# Substitutions in a nanobody against a bacterial toxin

The target is the toxin component of a bacterial toxin-antitoxin system.

Target sequence: MEIHWSDEKNDLLKQKFGFGFERIVIALSEGMLLDDRRHVNIERYAHQRQLVVEIEGYAFIVPYVETERGVFLKTFFPSRKAVRSREQEQTWQ

Starting nanobody, numbered sequentially along the chain: QVQLVESGGGLVQPGRSLRLSCAASGYTISGSAMAWYRQAPGKQRELVASILGSGLEIYADSVKGRFTISRDNGKNTVYLQMNSLKPEDTAVYYCNVISEGYWGQGTQVTVSS

Predicted structure:
């Protein structure tokens, strides 16, 4: 099972944030996953899920879809409604 | 009440294999991100592997190619297959429900000659 993304989208994200999807993959390998959940609008986006990943103290939302070969990361953006990570922070300290 | 019970730890020689199990009760693991962490004496707890609700497997660099995480939804159990064990794998191994912060009590793995 593999992680994929659009190279064009990745370039745009690097311009905007200073990092791309590769940094998300690193964060996952470092144990910085805070949540893996269905899209909030499941009636319209039932096939989509969201990762919540912490990078340098900030939470990012990573919409993705399942594929036959793994997952396709669509984009990422900072969380506007912070996922509570109090329990996760206690575990990591 | 939620319980995570790890088992399968023990003392083994380098190069051998162990399989850890994490049986969950009071919580359905299907569709949830589950993880194995480990902590050696004097060290911080570190991720070993996680398995997402999608089935995507994530590994720490130190265990890639040697360890495999898996899930049996029917038994409500997560596994960690540990091959080619090294002394640096010695630790207490913990099962975890990522989003909820539920932890087991851990199982000791010791790799020594």

Every structure and outcome here comes from a prediction model, and none from a binding experiment.

## G53D + I98Y

What do larger side chains do at binder positions 53 and 98? G53, in CDR2, makes a backbone hydrogen bond to target D36, while I98, in CDR3, rests on target L33 and L34.

Predicted binding is essentially unchanged, so the starting design stays. D53 loses the hydrogen bond and Y98 keeps only L33, but binder A33 and L52 settle against target D36, which may compensate.

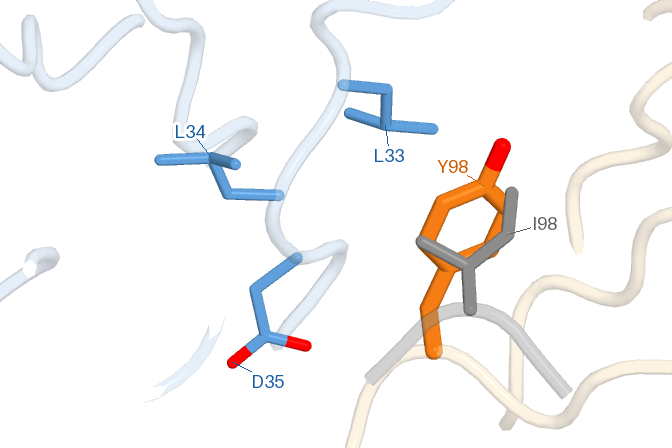
I98Y beside target L33, L34 and D35, with the old side chain gray, the new one orange and the target blue. Only one of the repeated predictions is pictured each time, with dashes for its possible hydrogen bonds; the description keeps to bonds found in a majority of the models.

## Y59F + I98D

Can binder I98 trade its contact with target L33 and L34 for a charge, while Y59, which grazes target S29, drops its hydroxyl?

The calculation strongly disfavors this design and finds no reliable pose. Putting a carboxylate against leucines is the likelier cause.

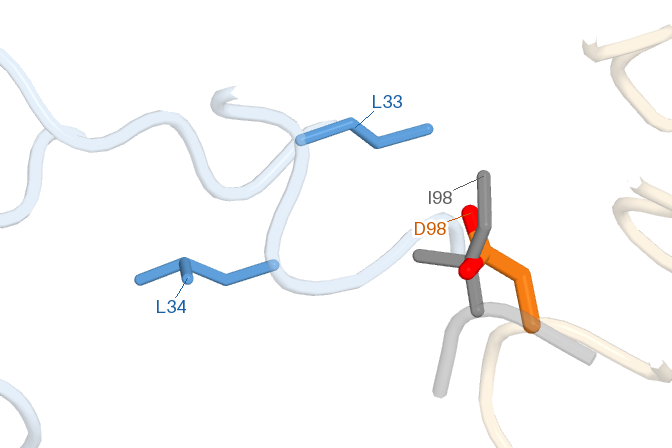
I98D with target L33 and L34.

## L52G + I58L

How adaptable is CDR2? Binder L52 brushes target L33, D36 and L51, and I58 lies against target L28 and S29.

The pair is far inferior by the score, and its placement is uncertain. Glycine removes a side chain and leucine moves a branch point, so either could spoil the fit.

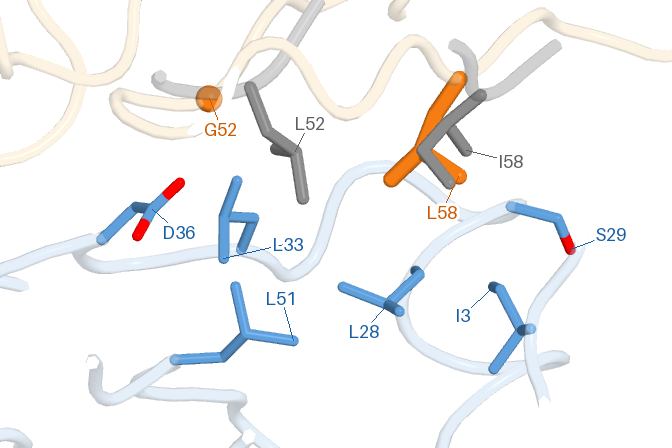
L52G + I58L among target I3, L28, S29, L33, D36 and L51.

## G31P + S54L

What about proline at binder G31, whose CDR1 backbone hydrogen-bonds to target R49, plus leucine at S54, which touches target Y64 and E66?

Predicted affinity holds level, and neither substitution is kept. P31 preserves the bond, and L54 adds contact with R49 to no evident benefit.

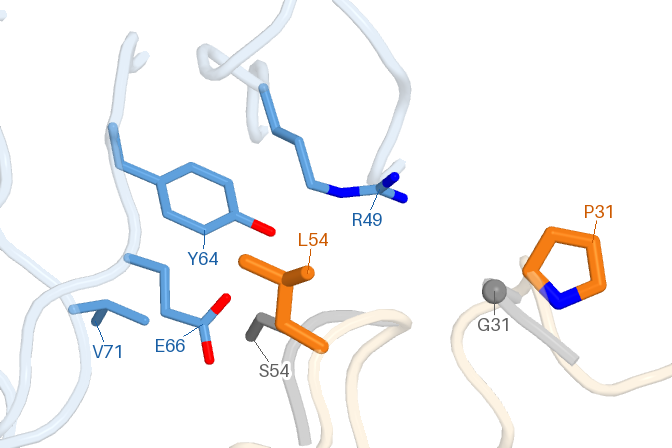
G31P + S54L near target R49, Y64, E66 and V71.

## I58M + G101R

Do longer side chains help at binder I58, against target L28 and S29, and at G101, which has no lasting contact?

Predicted binding is much weaker. M58 extends to target I3 and R101 forms a salt bridge with target E89, while framework L47 loses target S29. The gained contacts do not explain so large a drop.

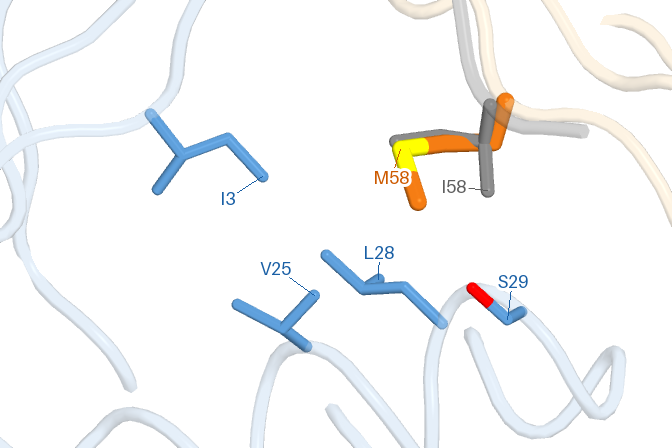
I58M with target I3, V25, L28 and S29.

## I98Y + S99E

How does CDR3 take tyrosine at I98, on target L33 and L34, together with glutamate at S99, which skims target L34 and D35?

This is predicted to destabilize the complex greatly. Y98 again loses L34, and E99 finds no steady partner. Tyrosine was tolerated earlier in different company, so suspicion falls on placing an acid near D35.

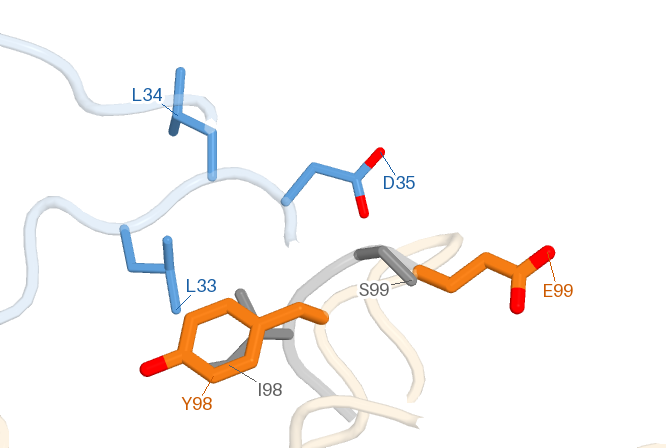
I98Y + S99E beside target L33, L34 and D35.

## G55A + Y59R

Do peripheral residues matter? Binder G55 only grazes target M1, and Y59 only grazes target S29.

Predicted affinity decreases. Both replacements stay peripheral, and binder S54 exchanges packing against target E66 for hydrogen bonds. The loop may prefer glycine's flexibility at 55, though the contacts leave the cause open.

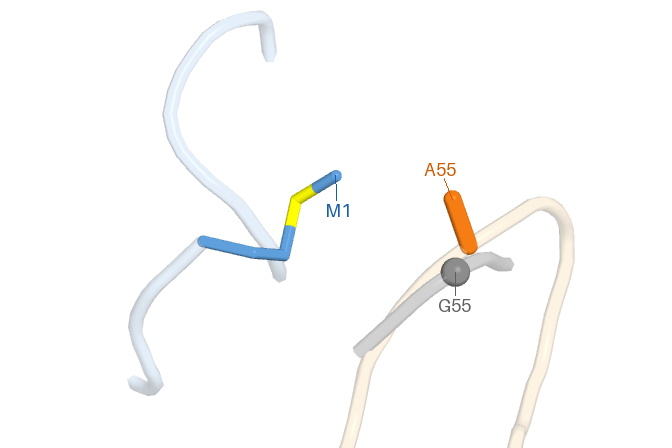
G55A next to target M1.

## L56P + S99V

What happens when proline replaces binder L56, nestled against target M1, I3 and V71, and valine replaces S99, at the edge of target L34 and D35?

The design is heavily disfavored by the calculation, with no dependable binding geometry. Proline shortens the side chain and constrains the backbone, plausibly losing that hydrophobic patch, but valine may contribute.

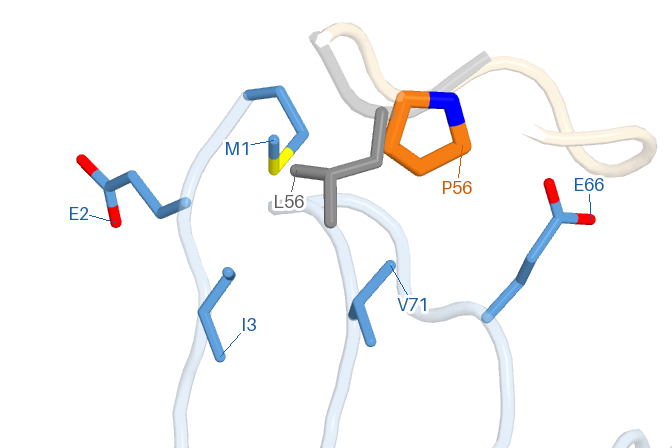
L56P with target M1, E2, I3, E66 and V71.

## I58Q + S99V

Does S99V, near target L34 and D35, fare differently alongside glutamine at binder I58, the neighbor of target L28 and S29?

Predicted binding is again far weaker, and the pose unresolved. An amide may suit L28 poorly, although S99V is common to this design and the previous one.

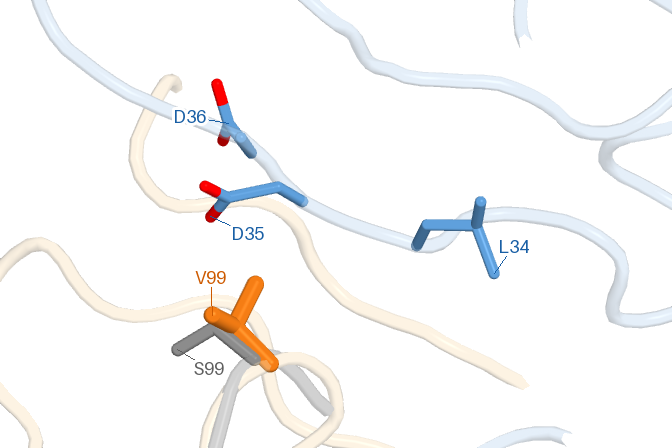
S99V, laid onto the earlier design's pose, with target L34, D35 and D36.

## L56F + I58T

Can binder L56, on target M1, I3 and V71, turn aromatic while I58, on target L28 and S29, turns polar?

By the score, the result is markedly inferior. Both keep their partners, and F56 adds target E2. Shape and hydrophobicity may matter more here than simply touching.

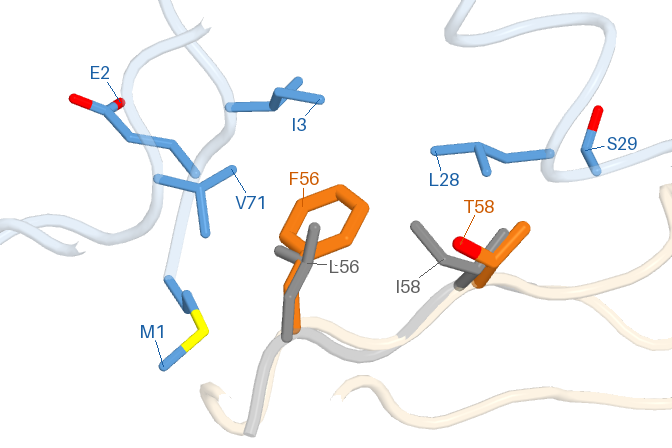
L56F + I58T against target M1, E2, I3, L28, S29 and V71.

## G31D + S54A

What if binder G31, bonded through its backbone to target R49, becomes acidic, and S54, against target Y64 and E66, shrinks?

Predicted affinity increases, making this the best design so far, and both substitutions carry forward. D31 retains the backbone bond and forms salt bridges with target R38 and R49, while A54 keeps E66. Charge complementarity is the likely gain, though alanine's share is unknown.

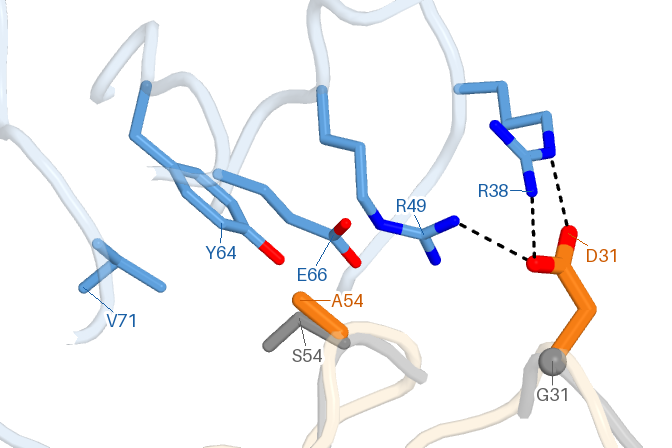
G31D + S54A with target R38, R49, Y64, E66 and V71.

## A33K + A54S

Could binder A33, lightly touching target L33 and D36, carry lysine while A54, against target E66, returns to serine?

The calculation disfavors this by a wide margin. K33 pairs with target D35, but binder D31 loses its packing against target R38 and its backbone bond to R49. Lysine may be pushing CDR1 out of position.

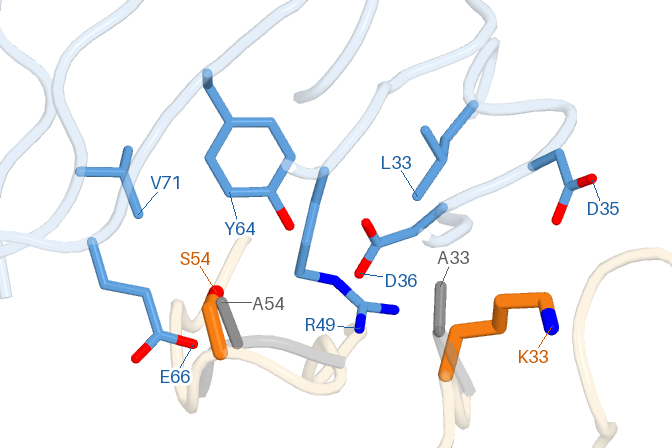
A33K + A54S near target L33, D35, D36, R49, Y64, E66 and V71.

## G55I + G101T

Is there room for branched side chains at binder G55, just touching target M1, and G101, which has no regular partner?

Predicted binding weakens sharply, and the model cannot settle on a pose. Together with the earlier G55A design, this hints that position 55 needs glycine.

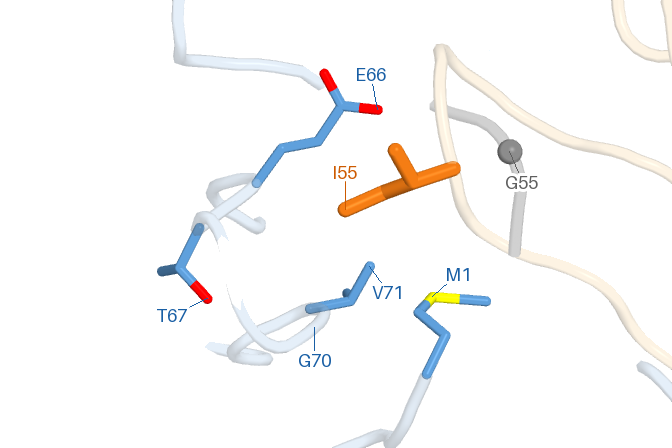
G55I with target M1, E66, T67, G70 and V71.

## L56M + I58V

What about conservative substitutions at binder L56, on target M1, I3 and V71, and I58, now on target L28 alone?

This design is inferior by the score. Its partners are unchanged, so the contacts offer no explanation; flexible methionine or shorter valine may fit less snugly.

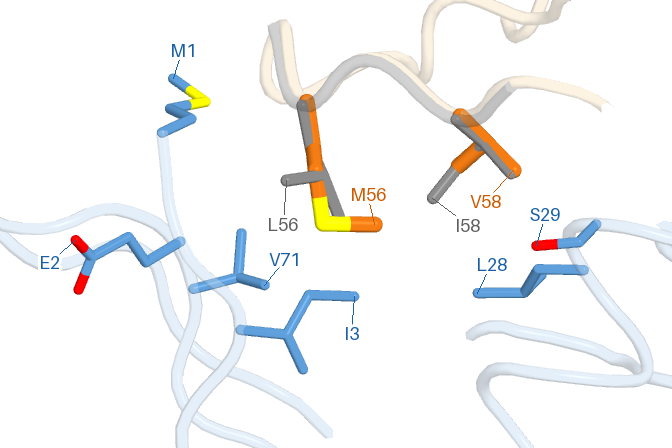
L56M + I58V beside target M1, E2, I3, L28, S29 and V71.

## D31Q + S99M

Can binder D31, paired with target R38 and R49, go neutral while S99, now resting on target D35, grows?

Predicted affinity falls steeply. M99 still meets D35, and Q31 keeps the backbone bond but loses the salt bridges. That fits a role for the charge, although methionine could also be costly.

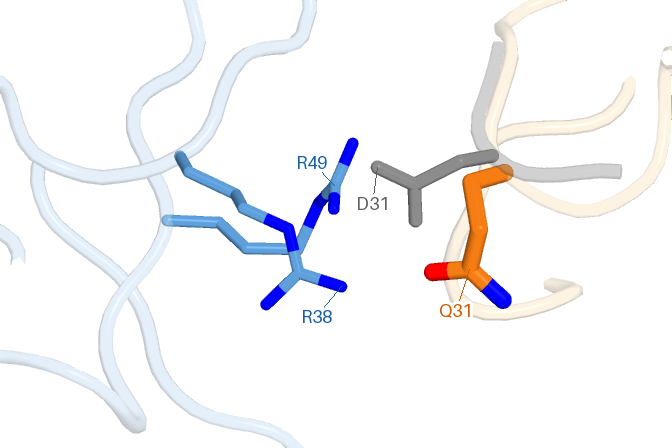
D31Q facing target R38 and R49.

## G53A + I98V

What does adding a methyl to binder G53, hydrogen-bonded to target D36, and removing one from I98, on target L33 and L34, achieve?

The pair is predicted to stabilize the complex, and both join the best design so far. Their contacts persist, and binder A33 closes against D36. Small side chains may let the loops sit closer, but neither substitution can be credited alone.

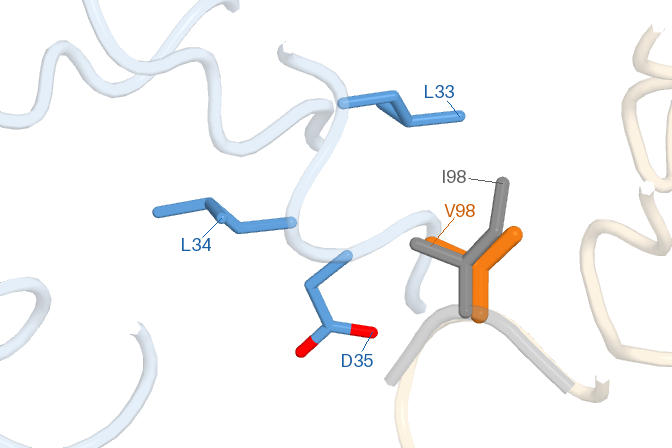
I98V with target L33, L34 and D35.

## L52Y + L56W

Will aromatic rings fit at binder L52, now against target D36 and L51, and L56, against target M1, E2, I3 and V71?

Predicted binding is substantially weaker. Both rings reach target L28, yet Y52 and binder A33 lose target D36. The bulk probably disturbs how CDR2 sits.

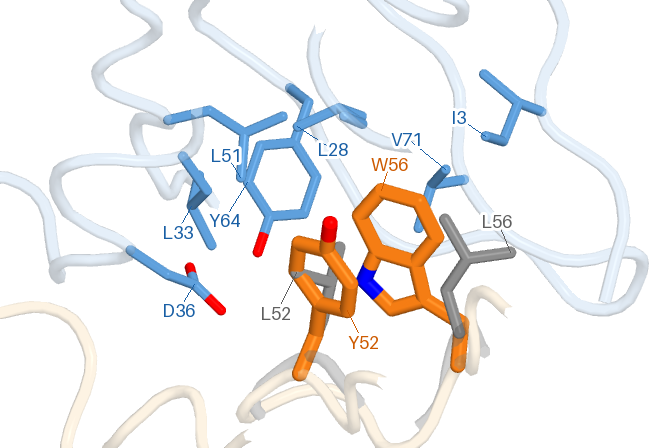
L52Y + L56W among target I3, L28, L33, D36, L51, Y64 and V71.

## E57P + G101N

What follows from changing binder E57 and G101, neither of which holds a steady target contact?

The calculation shows no real preference, and the best design so far stands. P57 just brushes target M1 and N101 remains unengaged, consistent with their lying outside the main interface.

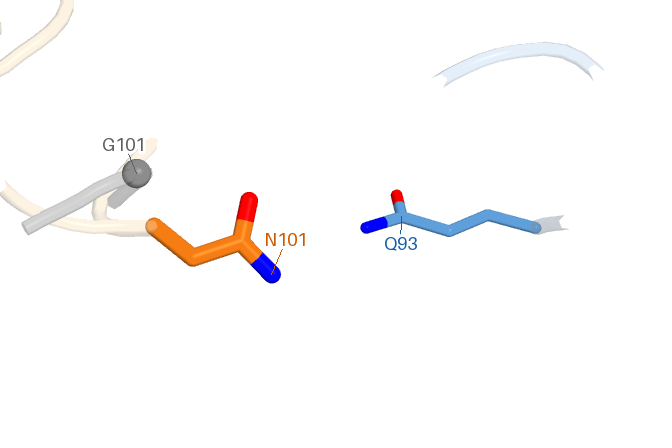
G101N with target Q93.

## D31R + S99E

What if binder D31, salt-bridged to target R38 and R49, turns positive while S99, on target D35, turns negative?

Predicted affinity decreases. R31 retains only a glancing contact with R49, and E99 sits close to D35. Like charges now face each other at both sites, a plausible reason for the loss.

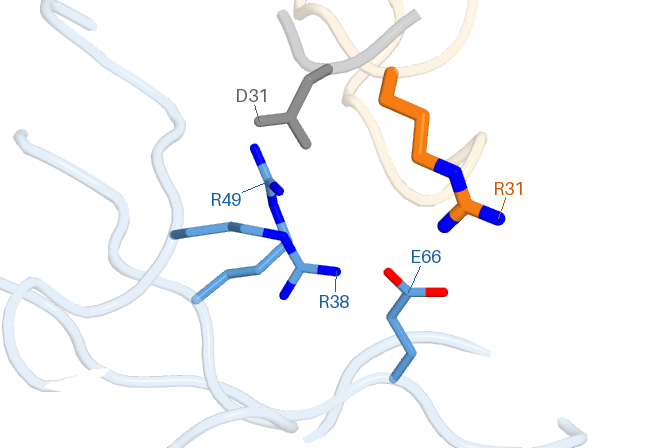
D31R near target R38, R49 and E66.

## What this target wants

The best design overall carries G31D + G53A + S54A + I98V. It is far superior to the start by the score, and its interface is predicted with confidence.

Final nanobody: QVQLVESGGGLVQPGRSLRLSCAASGYTISDSAMAWYRQAPGKQRELVASILAAGLEIYADSVKGRFTISRDNGKNTVYLQMNSLKPEDTAVYYCNVVSEGYWGQGTQVTVSS

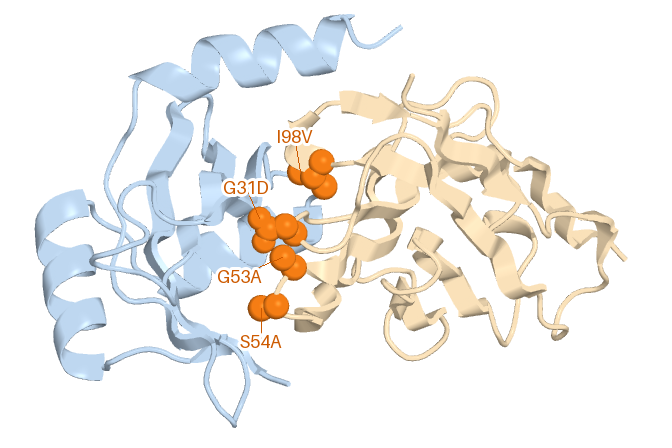
The final complex, target pale blue and binder pale orange, with side chains that differ from the start as orange spheres.

The predictions favor an acid at binder 31, facing target R38 and R49, and compact residues along the target's acidic surface: A33 and A53 at D36, A54 at E66, and S99 at D35. They favor aliphatic side chains elsewhere: binder L52 on target L51, L56 on M1, I3 and V71, I58 on L28, and V98 on L33 and L34. Framework L47 and Y37 complete the interface around target S29 to G31.

Since substitutions came in pairs, individual blame is tentative. Still, the predictions argue against replacing binder L52, G55, L56, I58 or S99, and against lysine at 33, arginine at 31 or an acid at 98. An added contact, even a salt bridge, is not enough to make predicted binding stronger.